Scientist: The target is a STAS domain-containing protein from an unclassified Micromonospora, and the starting design is a 74-residue minibinder.

Target: MEERSDRIDVQVSVGDQAVQVRVAGEVDIATVAVFRSALWSAPARPVVQLELSGLRLLSAAGVRALLAAHLRVRGRGGELVVVDPTPVVARVLRATGLHRVMPILEPARVVEAARRAAPADLAVPVRRPPAAPGDLVLAA

Starting design: NIIAAYADGFYPNLPFDEDGDDFVFYDLSPEDRAVARRLLREFEREEASLSPSETDERREVRYLIRILRRILRR

Modelled complex:
């Protein structure tokens, strides 16, 4: 499925285990409705891959929509993963703390991190505080 | 399979723990801090412009304002 305007392009590819939402151009107050519509209409899957390599701008409206999408995906039992954000967008994600709630993946860094973090004999889980389950998740 | 690799990781549902007195901080670079300040101003303007009927939008904006103020307090 493709959704396009003159400032935003959204492509949705649906698989069995994941849906990929590829967004290019600019997400701001004028285009955020297209961005939200694509994320909200995507079928439920364990993983939502938000591919952002072509995204040049993520405004405050886009950040709000992304947070809302994350909470919705989590409420449906899935995980939203951001893939290959541009440096400008990556900075926005860091500045808002969104990088703490969703994986931010770059193909080369994902491969390098996987090789370094998980030798088979190490068996070291990435430690997090035990989840405070459920209590925080569905206020939206 | 990338899905399996990320099923083992833990990511909190919200960027910040609001249950305790202390907030887990990380230092922002000067460039990241400047972006945070700009976004905070944009969200504050958005909050002021919302109508009373835009309840969900106001809740989202107020949460993001709270996050950014906590991040910038350092």
């Amino acid at each position: 499925m493709e959704e396009r305007s003159d400032r935003i392009d959204v492509q949705v590819s649906v698989g069995d285990q994941a849906v990929q939402v590829r967004v290019a151009g600019e997400v701001d107050i004028a285009t955020v409705a297209v961005f939200r519509s694509a994320l909200w209409s995507a079928p439920a899957r364990p993983v939502v891959q938000l591919e952002l390599s072509g995204l040049r701008l993520l405004s405050a409206a886009g950040v709000r929509a992304l947070l809302a999408a994350h909470l919705r995906v989590r409420g449906r039992g899935g995980e939203l993963v951001v893939v290959d954000p541009t440096p400008v967008v990556a900075r926005v994600l860091r500045a808002t703390g969104l990088h703490r709630v969703m994986p931010i993946l770059e193909p080369a860094r994902v491969v390098e991190a996987a090789r370094r973090a998980a030798p088979a004999d190490l068996a070291v889980p990435v430690r997090r505080p035990p989840a405070a389950p459920g209590d925080l998740v569905l206020a939206a | 399979n990338i899905i399996a690799a990320y099923a083992d990781g833990f990511y909190p549902n919200l960027p910040f723990d609001e249950d305790g007195d202390d907030f887990v901080f990380y230092d922002l670079s000067p460039e990241d801090r400047a972006v945070a300040r700009r976004l905070l101003r944009e969200f504050e303007r958005e909050e002021a412009s919302l109508s009373p009927s835009e309840t969900d939008e106001r809740r989202e904006v107020r949460y993001l304002i709270r996050i950014l103020r906590r991040i910038l307090r350092r």

How does the binder sit?

Colleague: The structures here are models, and every effect on binding is a prediction drawn from them. The binder's first helix rests against target V47, P103 and L105. In the long loop that follows, Y11, P12 and N13 make backbone hydrogen bonds with target H70 and R74. The second and third helices cover a nonpolar patch that includes target A60, V63, L67 and A95. Binder D32 forms salt bridges with target R91 and R94, while binder E46 and E60 pair with target R64. Each trial is compared with the template, the best design so far.

Scientist: What does the replacement E46->P do?

Colleague: Predicted binding is much weaker. In the second helix, E46 pairs with target R64. Proline has neither the charge for that nor the amide hydrogen that sustains a helix. Either loss could matter, but the variant cannot be placed reliably on the target.

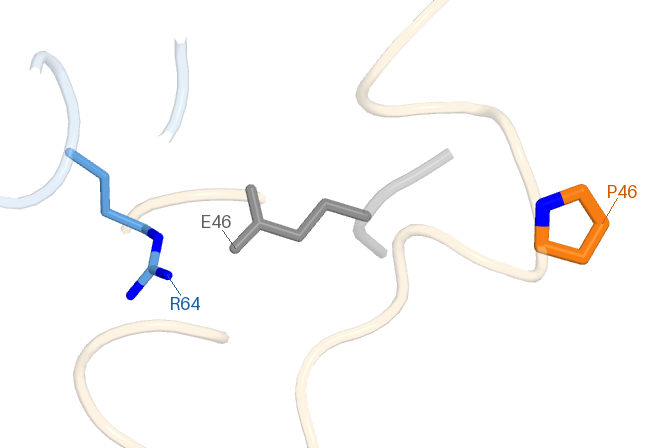
E46->P near target R64, with the variant overlaid on the earlier pose, the old side chain gray, the new one orange and target residues blue. Here and below, any dashes link polar atoms that lie close in one sampled model; the description keeps to bonds found in a majority of the models.

Scientist: And F10->R/Y11->L/V35->E?

Colleague: That is a poorer predicted binder. In the loop, R10 loses the phenylalanine's contact with target R128. Y11 lies against target V101, M102 and P103 and bonds through its backbone to R74, whereas L11 only grazes target L67 and L71. On the second helix, E35 keeps valine's neighbors, target R91, V92 and A95, but brings charge to a partly nonpolar spot. The binder also moves, losing N13's bond to target H70, so no single replacement can be blamed.

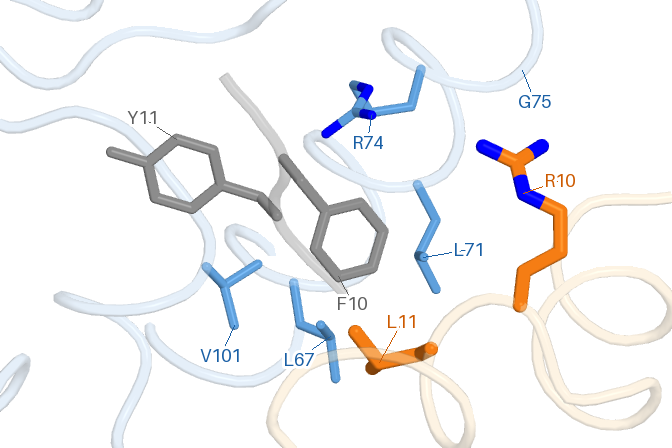
Y11->L and F10->R near target L67, L71, R74 and V101, with the old binder overlaid on the new pose.

Scientist: What about Y6->F/L39->E/E60->L?

Colleague: The set is predicted to weaken binding greatly, and no dependable arrangement emerges. It takes the hydroxyl from a first-helix ring beside target P103 and L105, puts a charge where the second helix meets target A60, and removes a third-helix acid paired with target R64. Any of these might contribute.

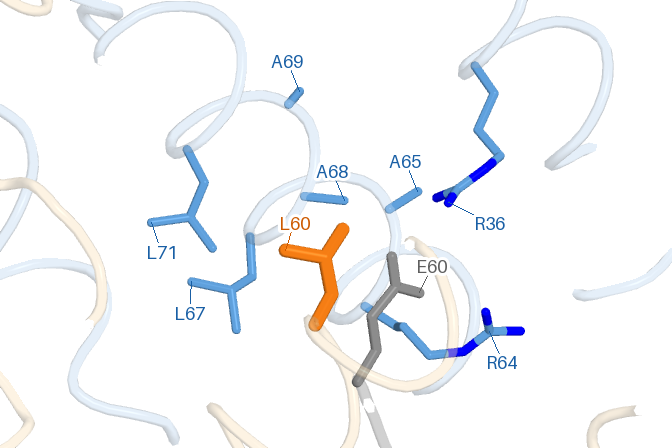
E60->L near target R64, L67 and A68, with the variant overlaid on the earlier pose.

Scientist: How does N13->S fare?

Colleague: Predicted binding is about the same. N13's backbone bond to target H70 goes, and serine finds no lasting partner. As the binder resettles, Y11 also loses its hold on target R74 and V101. The contacts don't explain why this costs so little, and the template keeps N13.

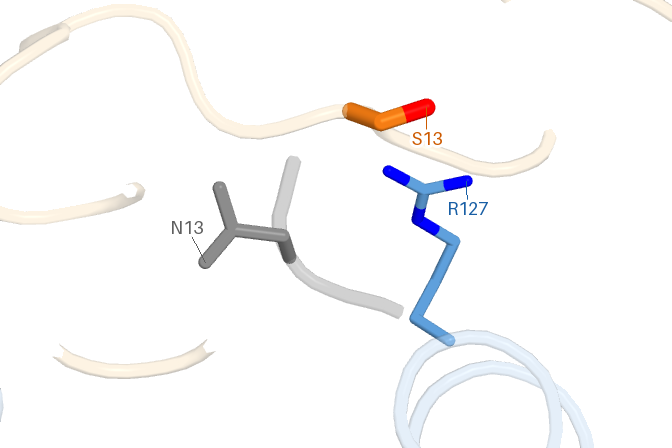
N13->S near target R127, with the old binder overlaid on the new pose.

Scientist: What happens with D32->E?

Colleague: Predicted binding is stronger, and this becomes the template. On the second helix, aspartate bridges to target R91 and R94. Glutamate lies along both but bridges only to R94. Its extra methylene may let the neighboring loop settle closer: binder Y26 gains a hydrogen bond to the backbone of target G97, D27's backbone bonds to target R94, and L28 meets target A95. Binder E31 does lose touch with target R91.

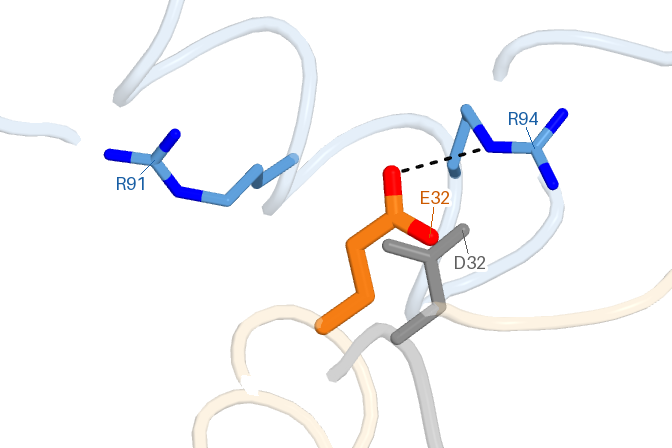
D32->E beside target R91 and R94.

Scientist: And E32->F at the same position?

Colleague: It is a far poorer predicted binder, with no trustworthy placement. Phenylalanine cannot reproduce glutamate's salt bridge to target R94, and its rigid ring may fit badly beside that arginine and R91.

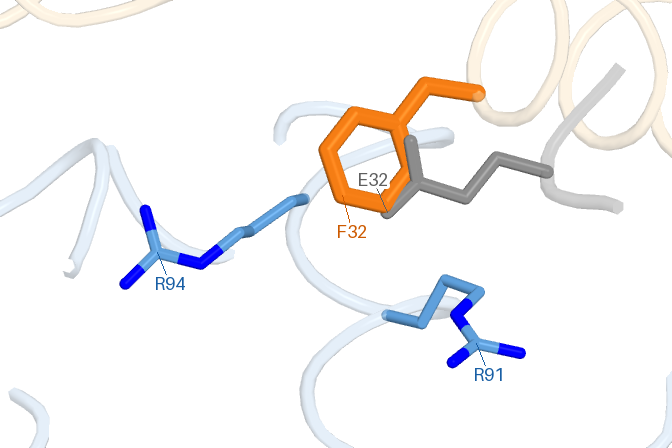
E32->F beside target R91 and R94.

Scientist: What does L28->F give?

Colleague: Much weaker predicted binding. This loop leucine nestles against target R94 and A95. Phenylalanine is also nonpolar, so its size or shape may be the trouble, though the modeled complex is too uncertain to show a clash.

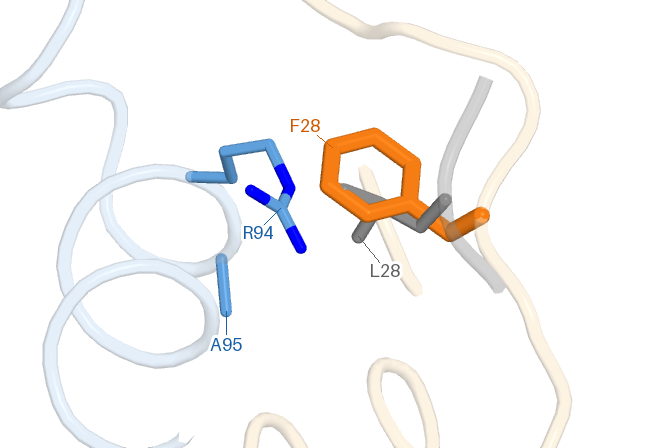
L28->F beside target R94 and A95.

Scientist: How about F43->L/E60->D/L68->Y?

Colleague: Together they are predicted to weaken binding sharply. They shrink the second-helix side chain covering target A60 and V63, shorten the third-helix acid reaching target R64, and add bulk against target T96. Without a credible model of the complex, their effects cannot be separated.

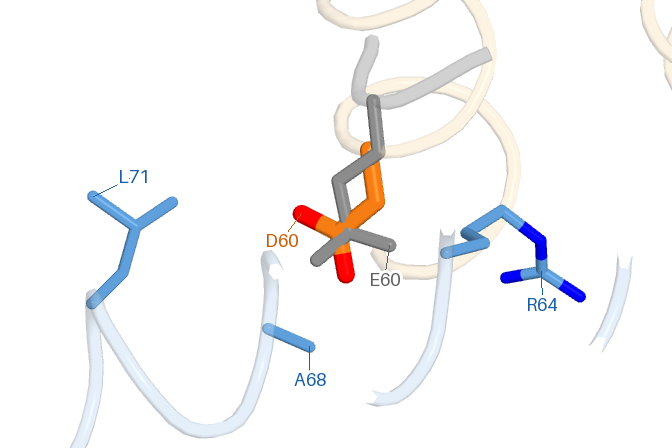
E60->D near target R64, A68 and L71, with the variant overlaid on the earlier pose.

Scientist: And D21->E/V24->P/I67->V?

Colleague: This is a better predicted binder, and all three enter the template. In the loop, position 21 has no consistent target partner before or after, while P24 rests against target R100, which valine only brushes. On the third helix, position 67 skims target T96 either way. The binder moves a little, and its Y6 leaves target P103. Proline may help by stiffening the loop, but it is not tested alone.

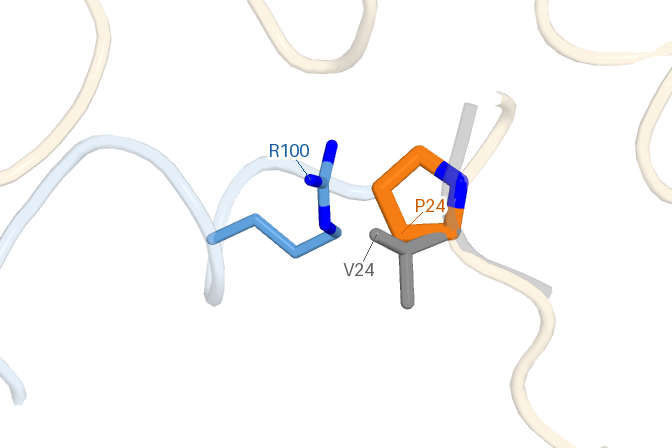
V24->P beside target R100, with the old binder overlaid on the new pose.

Scientist: What comes of I2->N/A7->G/L64->Q?

Colleague: Predicted binding is weaker. Positions 2 and 7, near the binder's beginning, have no stable target contact in either version. On the third helix, L64 lies against target V63, R64 and L67. Glutamine hydrogen bonds to R64 but leaves the other two, and the binder sits differently. Lost nonpolar contact is a plausible cause, although the accompanying replacements may contribute.

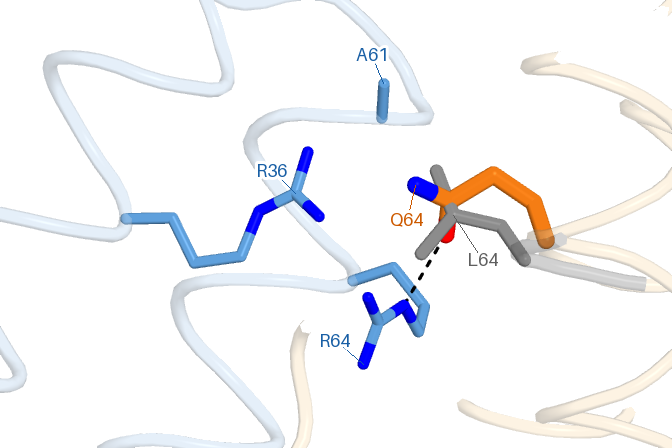
L64->Q near target R36, A61 and R64, with the old binder overlaid on the new pose.

Scientist: What about P15->Y?

Colleague: It is predicted to weaken binding. This loop proline touches target G97 and V101, and its backbone bonds to target R100. Tyrosine instead hydrogen bonds to the backbone of target T96 and G97. Binder L14 picks up target V101, while Y11 trades target R74, V101 and M102 for L71. Proline probably holds the loop in a shape that suits this surface better.

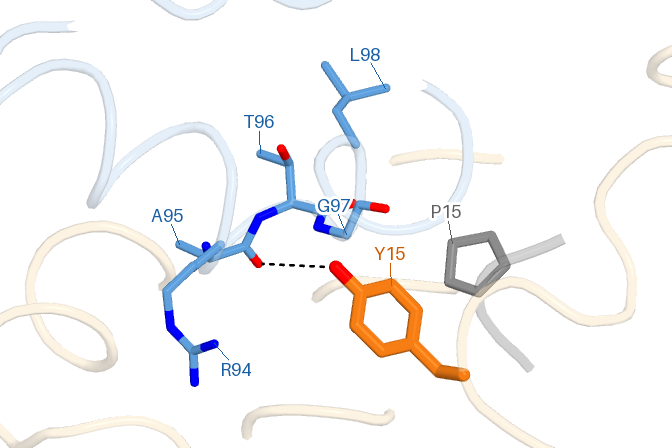
P15->Y near target T96 and G97, with the old binder overlaid on the new pose.

Scientist: How does E32->I do?

Colleague: It makes a poorer predicted binder. Isoleucine still touches target R91 and R94 and adds A95, but cannot form the salt bridge. Binder E31 regains target R91, while Y26 loses target R100, D27 its bond to target R94, and L28 its contact with target A95. Taken with phenylalanine, this suggests the position needs an acid.

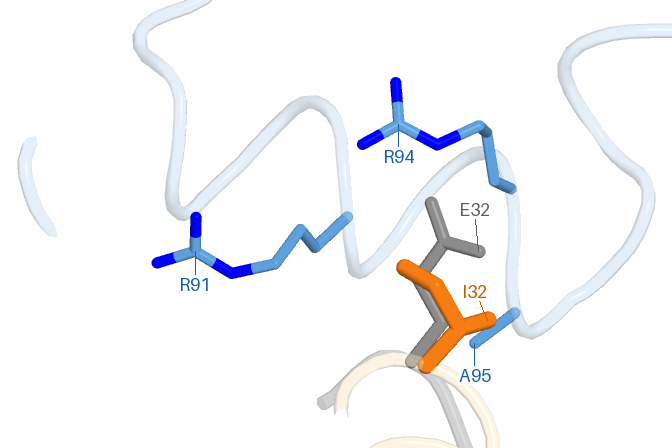
E32->I beside target R91, R94 and A95.

Scientist: And N13->G?

Colleague: Predicted binding is weaker. In this template, N13 hydrogen bonds to target R74 and, through its backbone, to H70. Glycine keeps neither, and binder P15 loses its bond to target R100. Serine also gives up contact, yet is tolerated in an earlier template, so glycine's added flexibility may be what hurts.

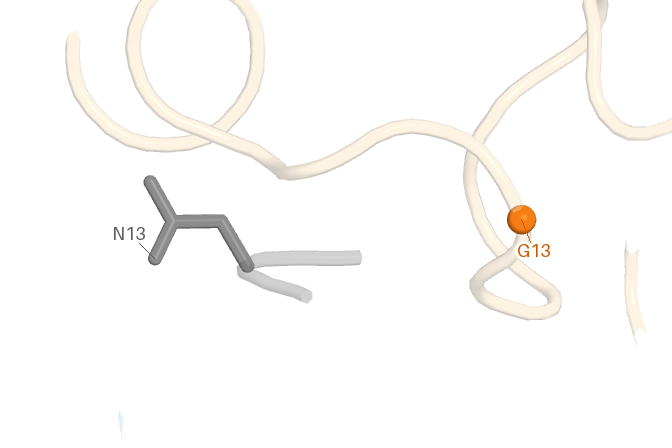
N13->G, with the old binder overlaid on the new pose and no target residue near enough to draw.

Scientist: What does E57->D change?

Colleague: Predicted binding is essentially unchanged. On the third helix, glutamate touches target R64, and aspartate adds a salt bridge to it. That arginine already has acidic partners, so another may add little. The template keeps E57.

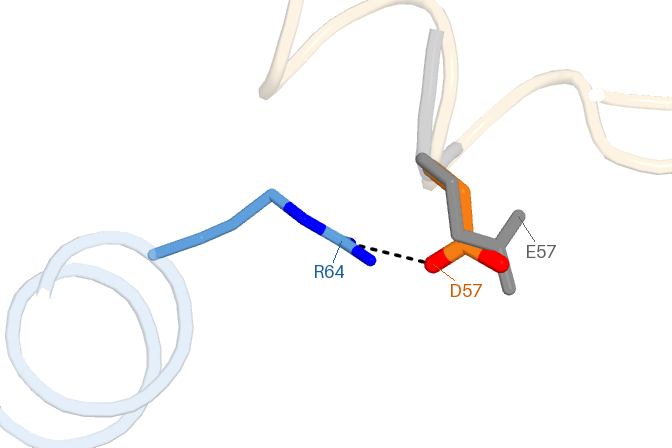
E57->D beside target R64.

Scientist: What happens with A36->F?

Colleague: Predicted binding is far weaker. This second-helix alanine only just reaches target A95. Phenylalanine contacts target L71 and V101, with the binder in a different orientation. The ring probably cannot fit the original arrangement.

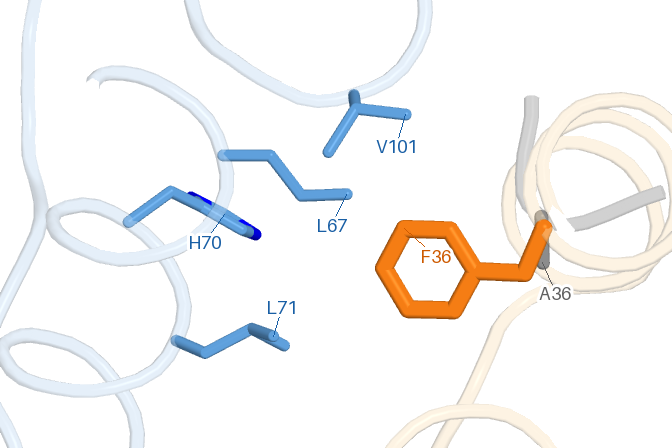
A36->F near target L67, H70, L71 and V101, with the old binder overlaid on the new pose.

Scientist: And A7->I?

Colleague: It is a comparable predicted binder, so A7 stays. Just after the first helix, alanine has no regular partner, whereas isoleucine reaches target E79, V81 and P103. Binder Y26 and E60 also gain contact with target G97 and A68, respectively, but Y11 loses target R74, V101 and M102. The gains and losses may cancel.

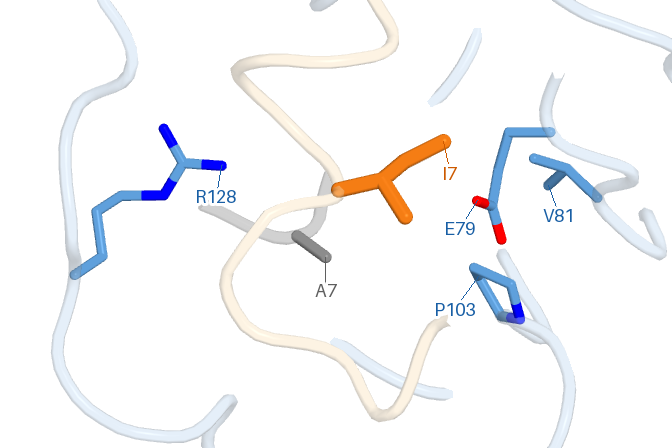
A7->I near target E79, V81, P103 and R128.

Scientist: What about V61->T?

Colleague: It is predicted to strengthen binding and joins the template. On the third helix, valine simply rests against target R64. Threonine is similar in shape, and its hydroxyl hydrogen bonds to that arginine. This apparently outweighs the loss of binder E60's salt bridge to target R64 and Y26's nonpolar contact with target R94.

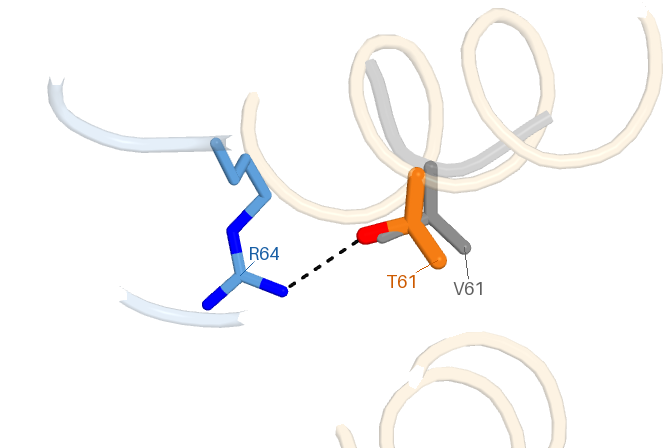
V61->T beside target R64.

Scientist: Which design comes out best overall?

Colleague: That last template, carrying D21->E/V24->P/D32->E/V61->T/I67->V. It is a much better predicted binder than the start, and its interface is modeled with confidence.

Final design: NIIAAYADGFYPNLPFDEDGEDFPFYDLSPEERAVARRLLREFEREEASLSPSETDERRETRYLIRVLRRILRR

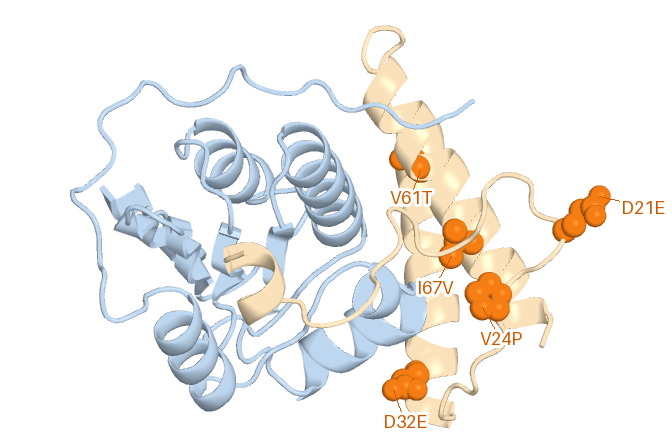
The final complex, with the target pale blue, the binder pale orange and side chains that differ from the start as orange spheres.

Scientist: So what does this target want from a binder?

Colleague: The predictions favor polar partners for its arginines around a closely fitted nonpolar center. Binder position 32 does best with glutamate facing target R94. Target R64 is well served by glutamate at binder 46 and threonine at 61, while a further salt bridge from 57 brings no clear gain.

In the center, binder V35, L39, F43, L64 and L68 cover target A60, V63, L67, V92, A95 and T96, though their replacements appear only in combinations. The long loop supplies Y11 against target V101 to P103, backbone bonds to target H70 and R74, and Y26 bonded to the backbone of target R94 and G97. Proline is favored at binder 15, and possibly at 24, both near target R100.

The predictions argue against phenylalanine in place of binder L28 or A36, nonpolar side chains at 32, proline at 46 and glycine at 13. A new contact is expected to help most when the surrounding interface stays seated.